# Binding an exposed tryptophan among charged residues

The site posed a problem of mixed chemistry. A tryptophan on a target loop and a nearby leucine offered nonpolar surface, but around them lay glutamates, arginines and a lysine. A binder had to cover the nonpolar patch while finding partners for any polar groups it shut off from water.

The target was a bacterial transcriptional activator domain-containing protein from Brevundimonas sp., and the sequence used may represent one domain of it.

Target sequence: DDALTLYRLGRLLARRGDHAEAAPLFSRSVAIEPWGENAWMKLALSLQALGDDAAALKACREVVRLQPENEEAKRLTLQLVLSTQRAPAAIRLSSGQPAGVAFSGGPTPDWMRIGPAAGAPLKPSARPHTPEARA

The starting design, an 85-residue minibinder: SMSEEDRAIFEAVYGNPRDKREFEAWFAEQLRRHAAANLDDDPGMSVAEAEEAAGFTPVHILLVLRSFYLRLLRRRRRRRGGPRQ

Folding the sequences together gives this model.
Amino acid sequence: DDALTLYRLGRLLARRGDHAEAAPLFSRSVAIEPWGENAWMKLALSLQALGDDAAALKACREVVRLQPENEEAKRLTLQLVLSTQRAPAAIRLSSGQPAGVAFSGGPTPDWMRIGPAAGAPLKPSARPHTPEARA
Amino acid sequence: SMSEEDRAIFEAVYGNPRDKREFEAWFAEQLRRHAAANLDDDPGMSVAEAEEAAGFTPVHILLVLRSFYLRLLRRRRRRRGGPRQ
Repeated sequence: DDALTLYRLGRLLARRGDHAEAAPLFSRSVAIEPWGENAWMKLALSLQALGDDAAALKACREVVRLQPENEEAKRLTLQLVLSTQRAPAAIRLSSGQPAGVAFSGGPTPDWMRIGPAAGAPLKPSARPHTPEARA
Repeated sequence: SMSEEDRAIFEAVYGNPRDKREFEAWFAEQLRRHAAANLDDDPGMSVAEAEEAAGFTPVHILLVLRSFYLRLLRRRRRRRGGPRQ
């Protein structure tokens, strides 16, 4: 019934690796105080540790909504997007394996080549064919 | 832009001097609690650094205000003898 107490208890459990017990405490904490990005972040990490990457992604997006400049949360969001959208066909789509697409932009047949599913490397400028609208 | 509901909440709280003072005290406490959580997360952080990091974004502020207002309404319903469930 007190969000900070729930957060602190959840942190103790999570530090011991008890994510199955920690995640419900963090979830209750953010239900009481939805502005508690610390609890949202710990919830995301515990859910990730439990293998529930979709739920972890939702929690991590709440951190980014609250703190758009939180680089740790943005990094975790990207990681979770990739893990929840992994497309085995993308690797097999490049089974002529555009090996020339370097990790920085070239295809390679290892696990790091499962990113863009275009099969062909992204040869155009990396942006879609939408005009840039940087105002 | 602030929703019409958010604007109405702001005007309801700030249009009553007692409610405004109570909100501001409660808001300051929410900042202190936020700083405490930041210090928990990084024990090497100084108190000054934790307080600097505790700042709320506009999204935080709107959520804190809405929570205060809902609590205020529940408290007023109890004092006026509103129905219990």

All structures and effects on binding came from computational prediction, and none was measured.

In the starting model, the binder surrounded target Trp35 with Trp26 from helix 2, Phe56 from a loop, and His60, Leu63, Val64 and Ser67 from helix 4. Helix 2 also supplied salt bridges, from Arg33 to target Asp2 and Glu33, from Asp40 to target Arg8, and from Asp41 to target Arg11. Each round made one replacement in the baseline, meaning the best binder so far.

## Helix 4 and the target's tryptophan loop

In round 1, predicted binding strength shrank for the His60Phe variant. The binder's histidine had lain against target Trp35 and Leu66 while hydrogen bonding to the Trp35 backbone and to target Glu37. Phenylalanine, whose ring cannot form those bonds, kept only the contact with Trp35. The binder also shifted, bringing its His34 against target Gly36 and drawing its Trp26 away from Trp35. The lost hydrogen bonds probably contributed to the decline, and the replacement was dropped.

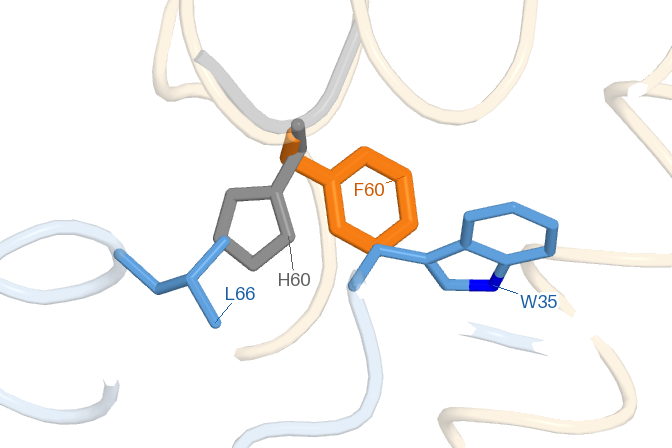
His60Phe near target Trp35 and Leu66, with the old binder laid onto the new pose, the old side chain gray, the new one orange and target residues blue. The close-ups each come from a single predicted structure, whose polar contacts are dashed; a bond that most other predictions lack is treated as absent in the text.

Once Val64Ile was introduced in round 2, the modelled interaction strengthened. Both side chains rested against target Trp35 from helix 4, so the partner stayed the same although the pose moved. Isoleucine keeps valine's branched shape and adds one carbon, which may have filled the space beside the indole ring more closely. This design became the baseline.

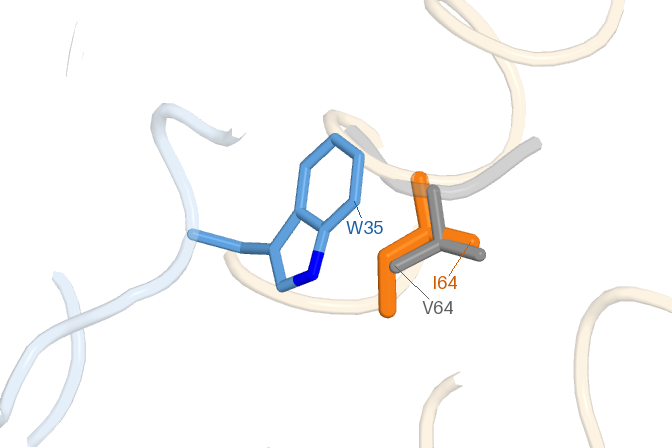
Val64Ile beside target Trp35.

In round 3, the computed effect of His60Gln on binding was favorable. Glutamine preserved the histidine's hydrogen bonds to the target's Trp35 backbone and Glu37, along with its packing against Trp35 and Leu66. As the pose adjusted, binder Asp41 gained a salt bridge to target Lys42, and binder Thr57 met target Gln67. The flexible amide may have satisfied the same partners while letting the rest of the binder settle better. Gln60 was carried forward with Ile64.

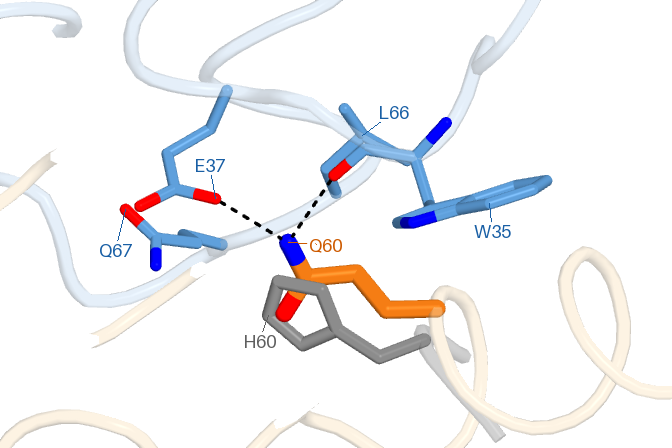
His60Gln with target Trp35, Glu37, Leu66 and Gln67, the old binder laid onto the new pose.

Gln60Glu, in round 4, seemed to diminish predicted affinity sharply. The variant could not be placed reliably on the target, so its contacts were unknown. Glutamate has nearly the shape of glutamine, but it lacks the amide's hydrogen bond donor and would bring a negative charge close to target Glu37. Taken together, the residues tried here suggested that position 60 needed a side chain able to donate hydrogen bonds. The baseline kept glutamine.

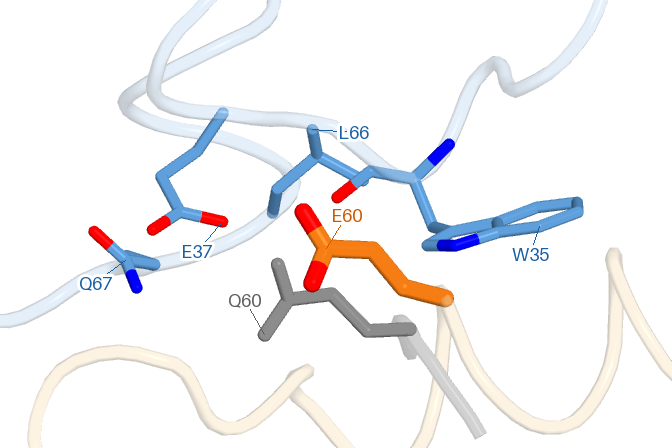
Gln60Glu laid onto the earlier design's pose, with target Trp35, Glu37, Leu66 and Gln67.

## A binder loop and the later turns of helix 4

Introducing Ser46Thr in round 5 gave steady binding in the prediction. This loop position made no lasting contact with the target as either serine or threonine. The pose moved, but the extra methyl group apparently found nothing to engage, and serine stayed.

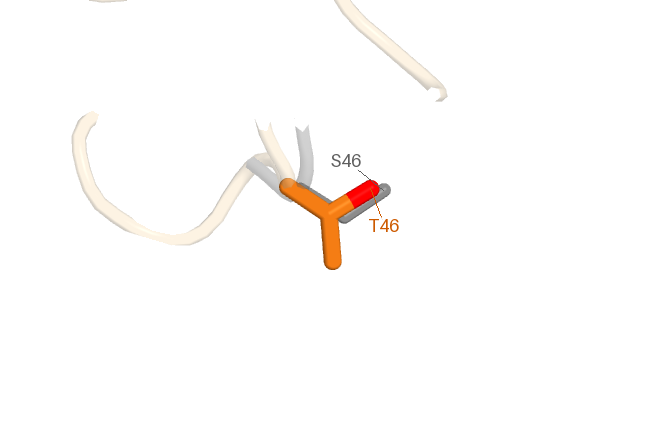
Ser46Thr, with the old binder laid onto the new pose and no target residue close enough to draw.

For the Leu70Arg variant of round 6, computed binding strength persisted at about the baseline level. Neither the leucine nor the longer, positively charged arginine held a contact with the target from this part of helix 4. That probably explained why so large a chemical change mattered so little, and it was not adopted.

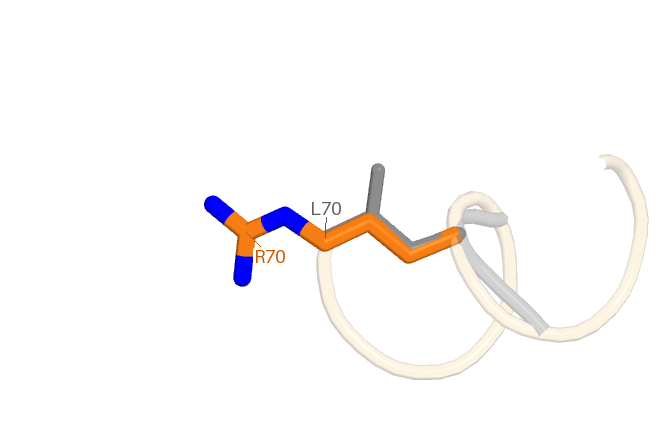
Leu70Arg, with the old binder superimposed on the new pose and no target residue within drawing range.

## Helix 2 beside the tryptophan

Once Gln30Asp was introduced in round 7, the predicted interaction weakened greatly. The binder's glutamine had only grazed target Glu33 and Trp35, and the variant had no dependable placement. Such light contacts did not by themselves explain the size of the loss. Aspartate may have been repelled by Glu33, and its poor helix-forming tendency may have unsettled helix 2. Gln30 was retained.

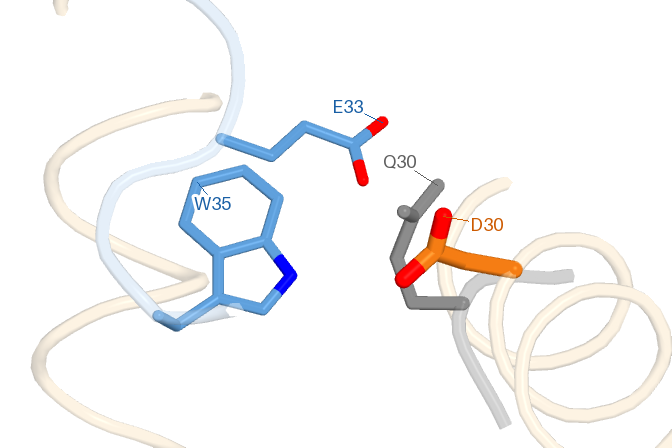
Gln30Asp laid onto the earlier design's pose, near target Glu33 and Trp35.

In round 8, the modelled effect of Trp26Tyr on binding was essentially null. The binder's tryptophan had leaned on target Trp35, whereas the smaller tyrosine only brushed it in a shifted pose. Close packing from this position therefore appeared dispensable, perhaps because helix 4 also covered the target's ring. The baseline kept Trp26.

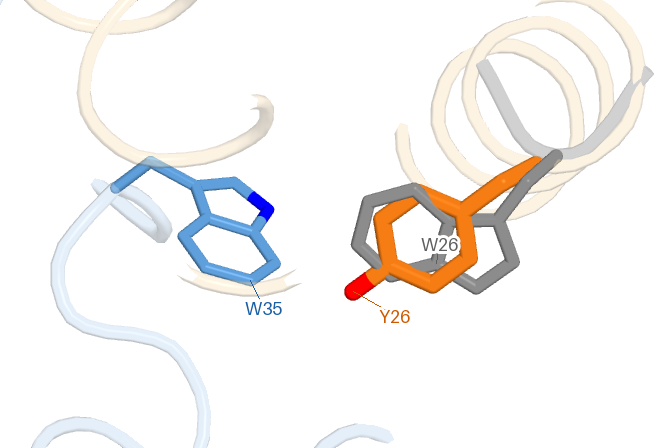
Trp26Tyr beside target Trp35, with the old binder laid onto the new pose.

## Helix 1 and the helices around target Glu37

Ala8Arg, in round 9, seemed to leave predicted affinity intact. The alanine on helix 1 had no regular partner on the target, and arginine acquired none despite its reach and a change in pose. The replacement was set aside.

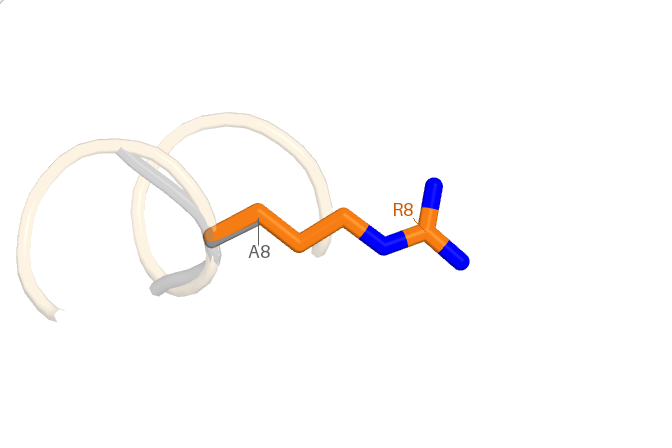
Ala8Arg, with the old binder laid onto the new pose and no target residue near enough to show.

With His34Gln introduced in round 10, the model showed steady binding. The histidine on helix 2 had both hydrogen bonded to target Glu37 and packed against it. Glutamine kept the bond and gave up the packing as the pose shifted, suggesting that the polar contact was the more useful of the two. With no clear gain, His34 remained.

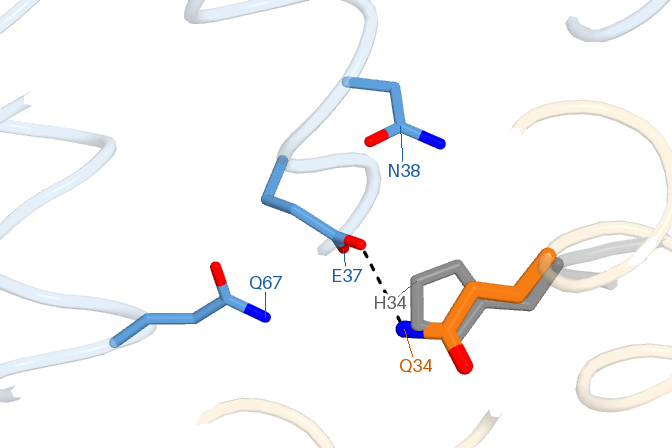
His34Gln with target Glu37, Asn38 and Gln67.

For the Ile61Met variant of round 11, the expected strength of binding held about level. Although it followed Gln60 on helix 4, position 61 made no consistent target contact with either side chain. Consecutive residues in a helix point in different directions, which plausibly accounted for the tolerance. Isoleucine was kept.

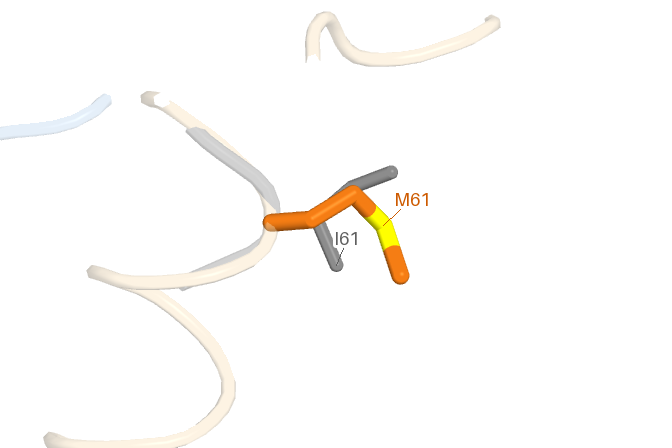
Ile61Met, with the old binder superimposed on the new pose and no target residue close enough to draw.

Once His34Phe was introduced in round 12, the computed interaction weakened severely. No trustworthy pose emerged to show new contacts, but phenylalanine could not have replaced the histidine's hydrogen bond to target Glu37. Since glutamine had been tolerated, the likely fault was a bulky nonpolar ring beside a carboxylate that needed a polar partner. The baseline was unchanged.

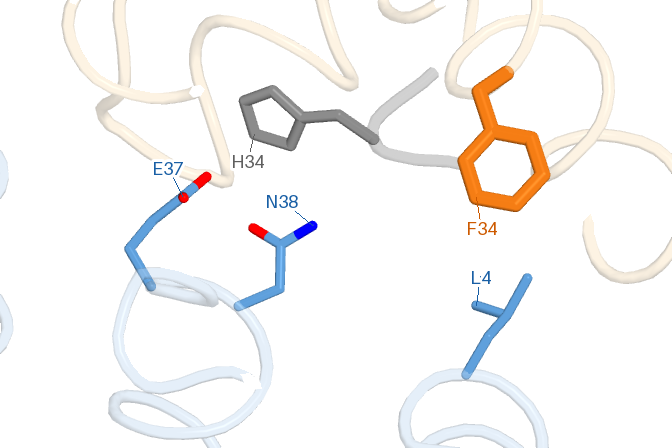
His34Phe laid onto the earlier design's pose, with target Leu4, Glu37 and Asn38.

## Helix 4 and the acidic stretch of helix 2

In round 13, the predicted effect of Leu70Asn on binding was negligible. The pose moved, but asparagine formed no stable target contact, just as leucine had formed none. Nonpolar, charged and neutral polar residues had now fared alike at this binder position, implying that it contributed little to the interface. Leucine stayed.

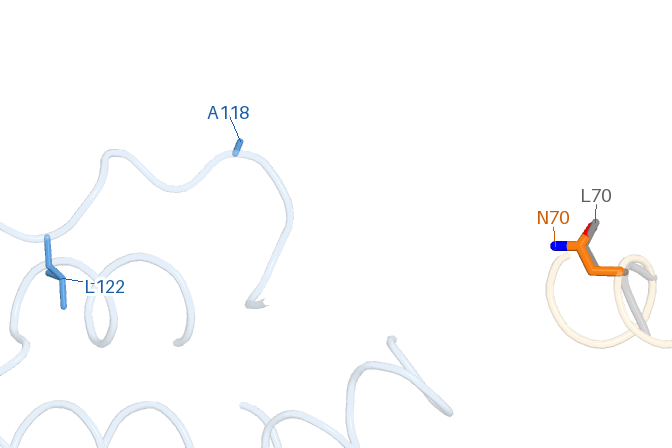
Leu70Asn with target Ala118 and Leu122.

Asp41Leu, in round 14, seemed to diminish modelled affinity by a wide margin. In the baseline, this helix 2 aspartate hydrogen bonded to target Tyr7 and formed salt bridges with target Arg11 and Lys42. Leucine lost all of these and merely rested against target Asn38.

The binder also shifted, losing the packing of its Arg33 against target Leu4, its His34 against target Glu37 and its Ala37 against target Asn38. The carboxylate thus appeared both to complement a basic patch and to hold helix 2 in position. Asp41 was retained.

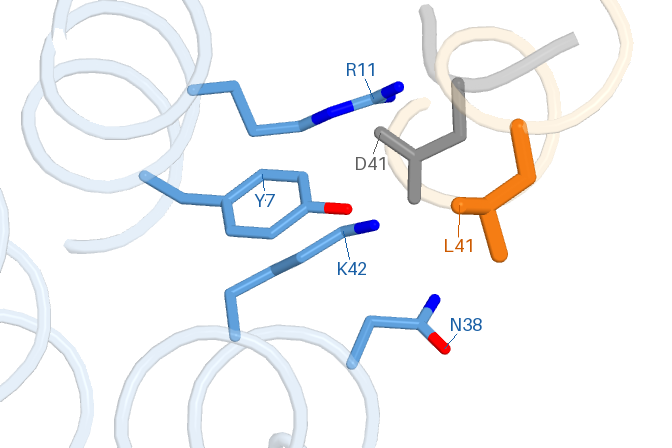
Asp41Leu with target Tyr7, Arg11, Asn38 and Lys42, the old binder laid onto the new pose.

## Helix 1 and the rim of the tryptophan site

Introducing Glu11Arg in round 15 left predicted binding steady. This reversed a charge on the binder's helix 1 and altered the pose, but neither residue engaged the target persistently. There was apparently no charge pairing to lose or gain, and glutamate remained.

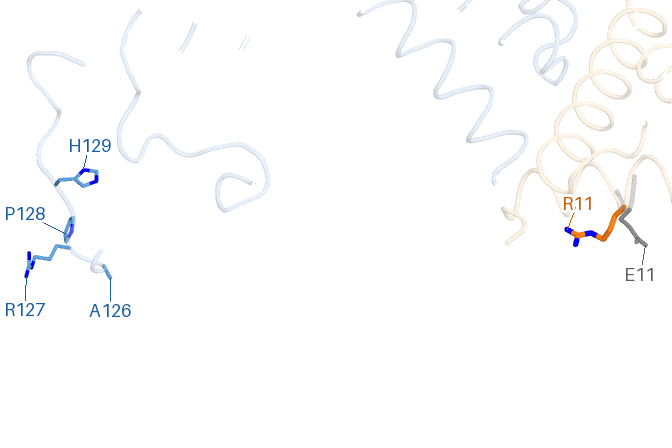
Binder replacement Glu11Arg with target Ala126, Arg127, Pro128 and His129.

For the Ser67Glu variant of round 16, computed binding strength persisted much as before. Both residues lay against target Trp35 from helix 4, though the pose shifted. Glutamate may have touched the ring with its methylene groups while leaving its charge in water, an option perhaps unavailable at position 60. The replacement was not carried forward.

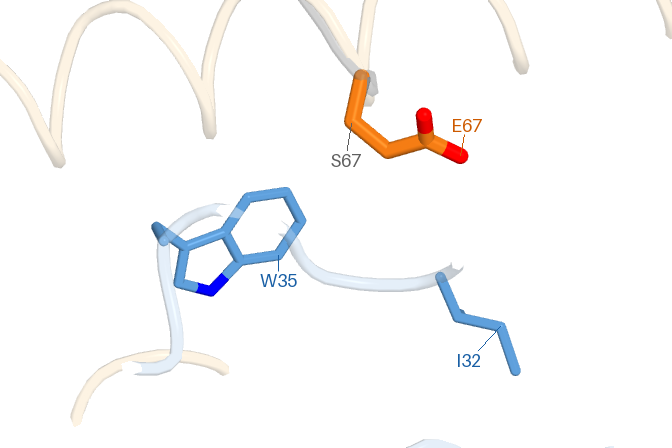
Ser67Glu with target Ile32 and Trp35, the old binder laid onto the new pose.

## The whole interface

The best design combined Val64Ile and His60Gln. It was predicted to bind far better than the starting design, and its interface was modelled with confidence.

Final sequence: SMSEEDRAIFEAVYGNPRDKREFEAWFAEQLRRHAAANLDDDPGMSVAEAEEAAGFTPVQILLILRSFYLRLLRRRRRRRGGPRQ

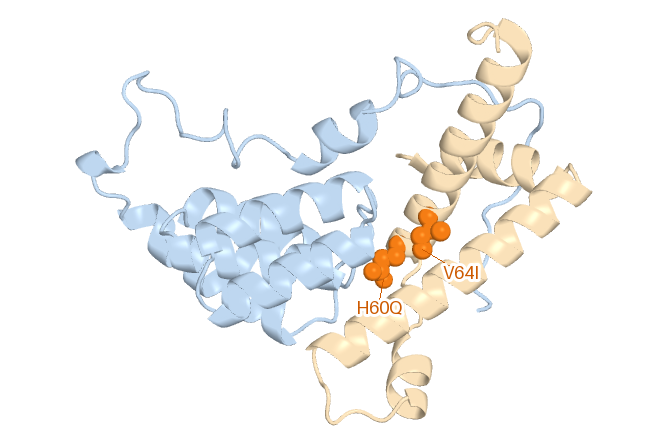
The whole final complex, with the target pale blue, the binder pale orange and the side chains changed by His60Gln and Val64Ile as orange spheres.

The predictions favored a binder that enclosed target Trp35 while satisfying the polar groups beside it. Binder position 64 did better with isoleucine than with valine. Position 60 did best with glutamine, which hydrogen bonded to the target's Trp35 backbone and Glu37, while position 34 served Glu37 about equally well as histidine or glutamine. Position 41 favored aspartate over leucine opposite target Tyr7, Arg11 and Lys42. Binder Arg33 and Asp40 added salt bridges, and Phe56, Val59 and Leu63 added nonpolar cover, although none of these was tested by replacement.

The predictions disfavored phenylalanine at binder positions 34 and 60, and acidic residues at positions 30 and 60, where target glutamates lay close. The replacements tried at binder positions 8, 11, 26, 46, 61, 67 and 70 made little difference. Both predicted gains came from modest changes in side chains that already touched the target's tryptophan and kept their existing contacts.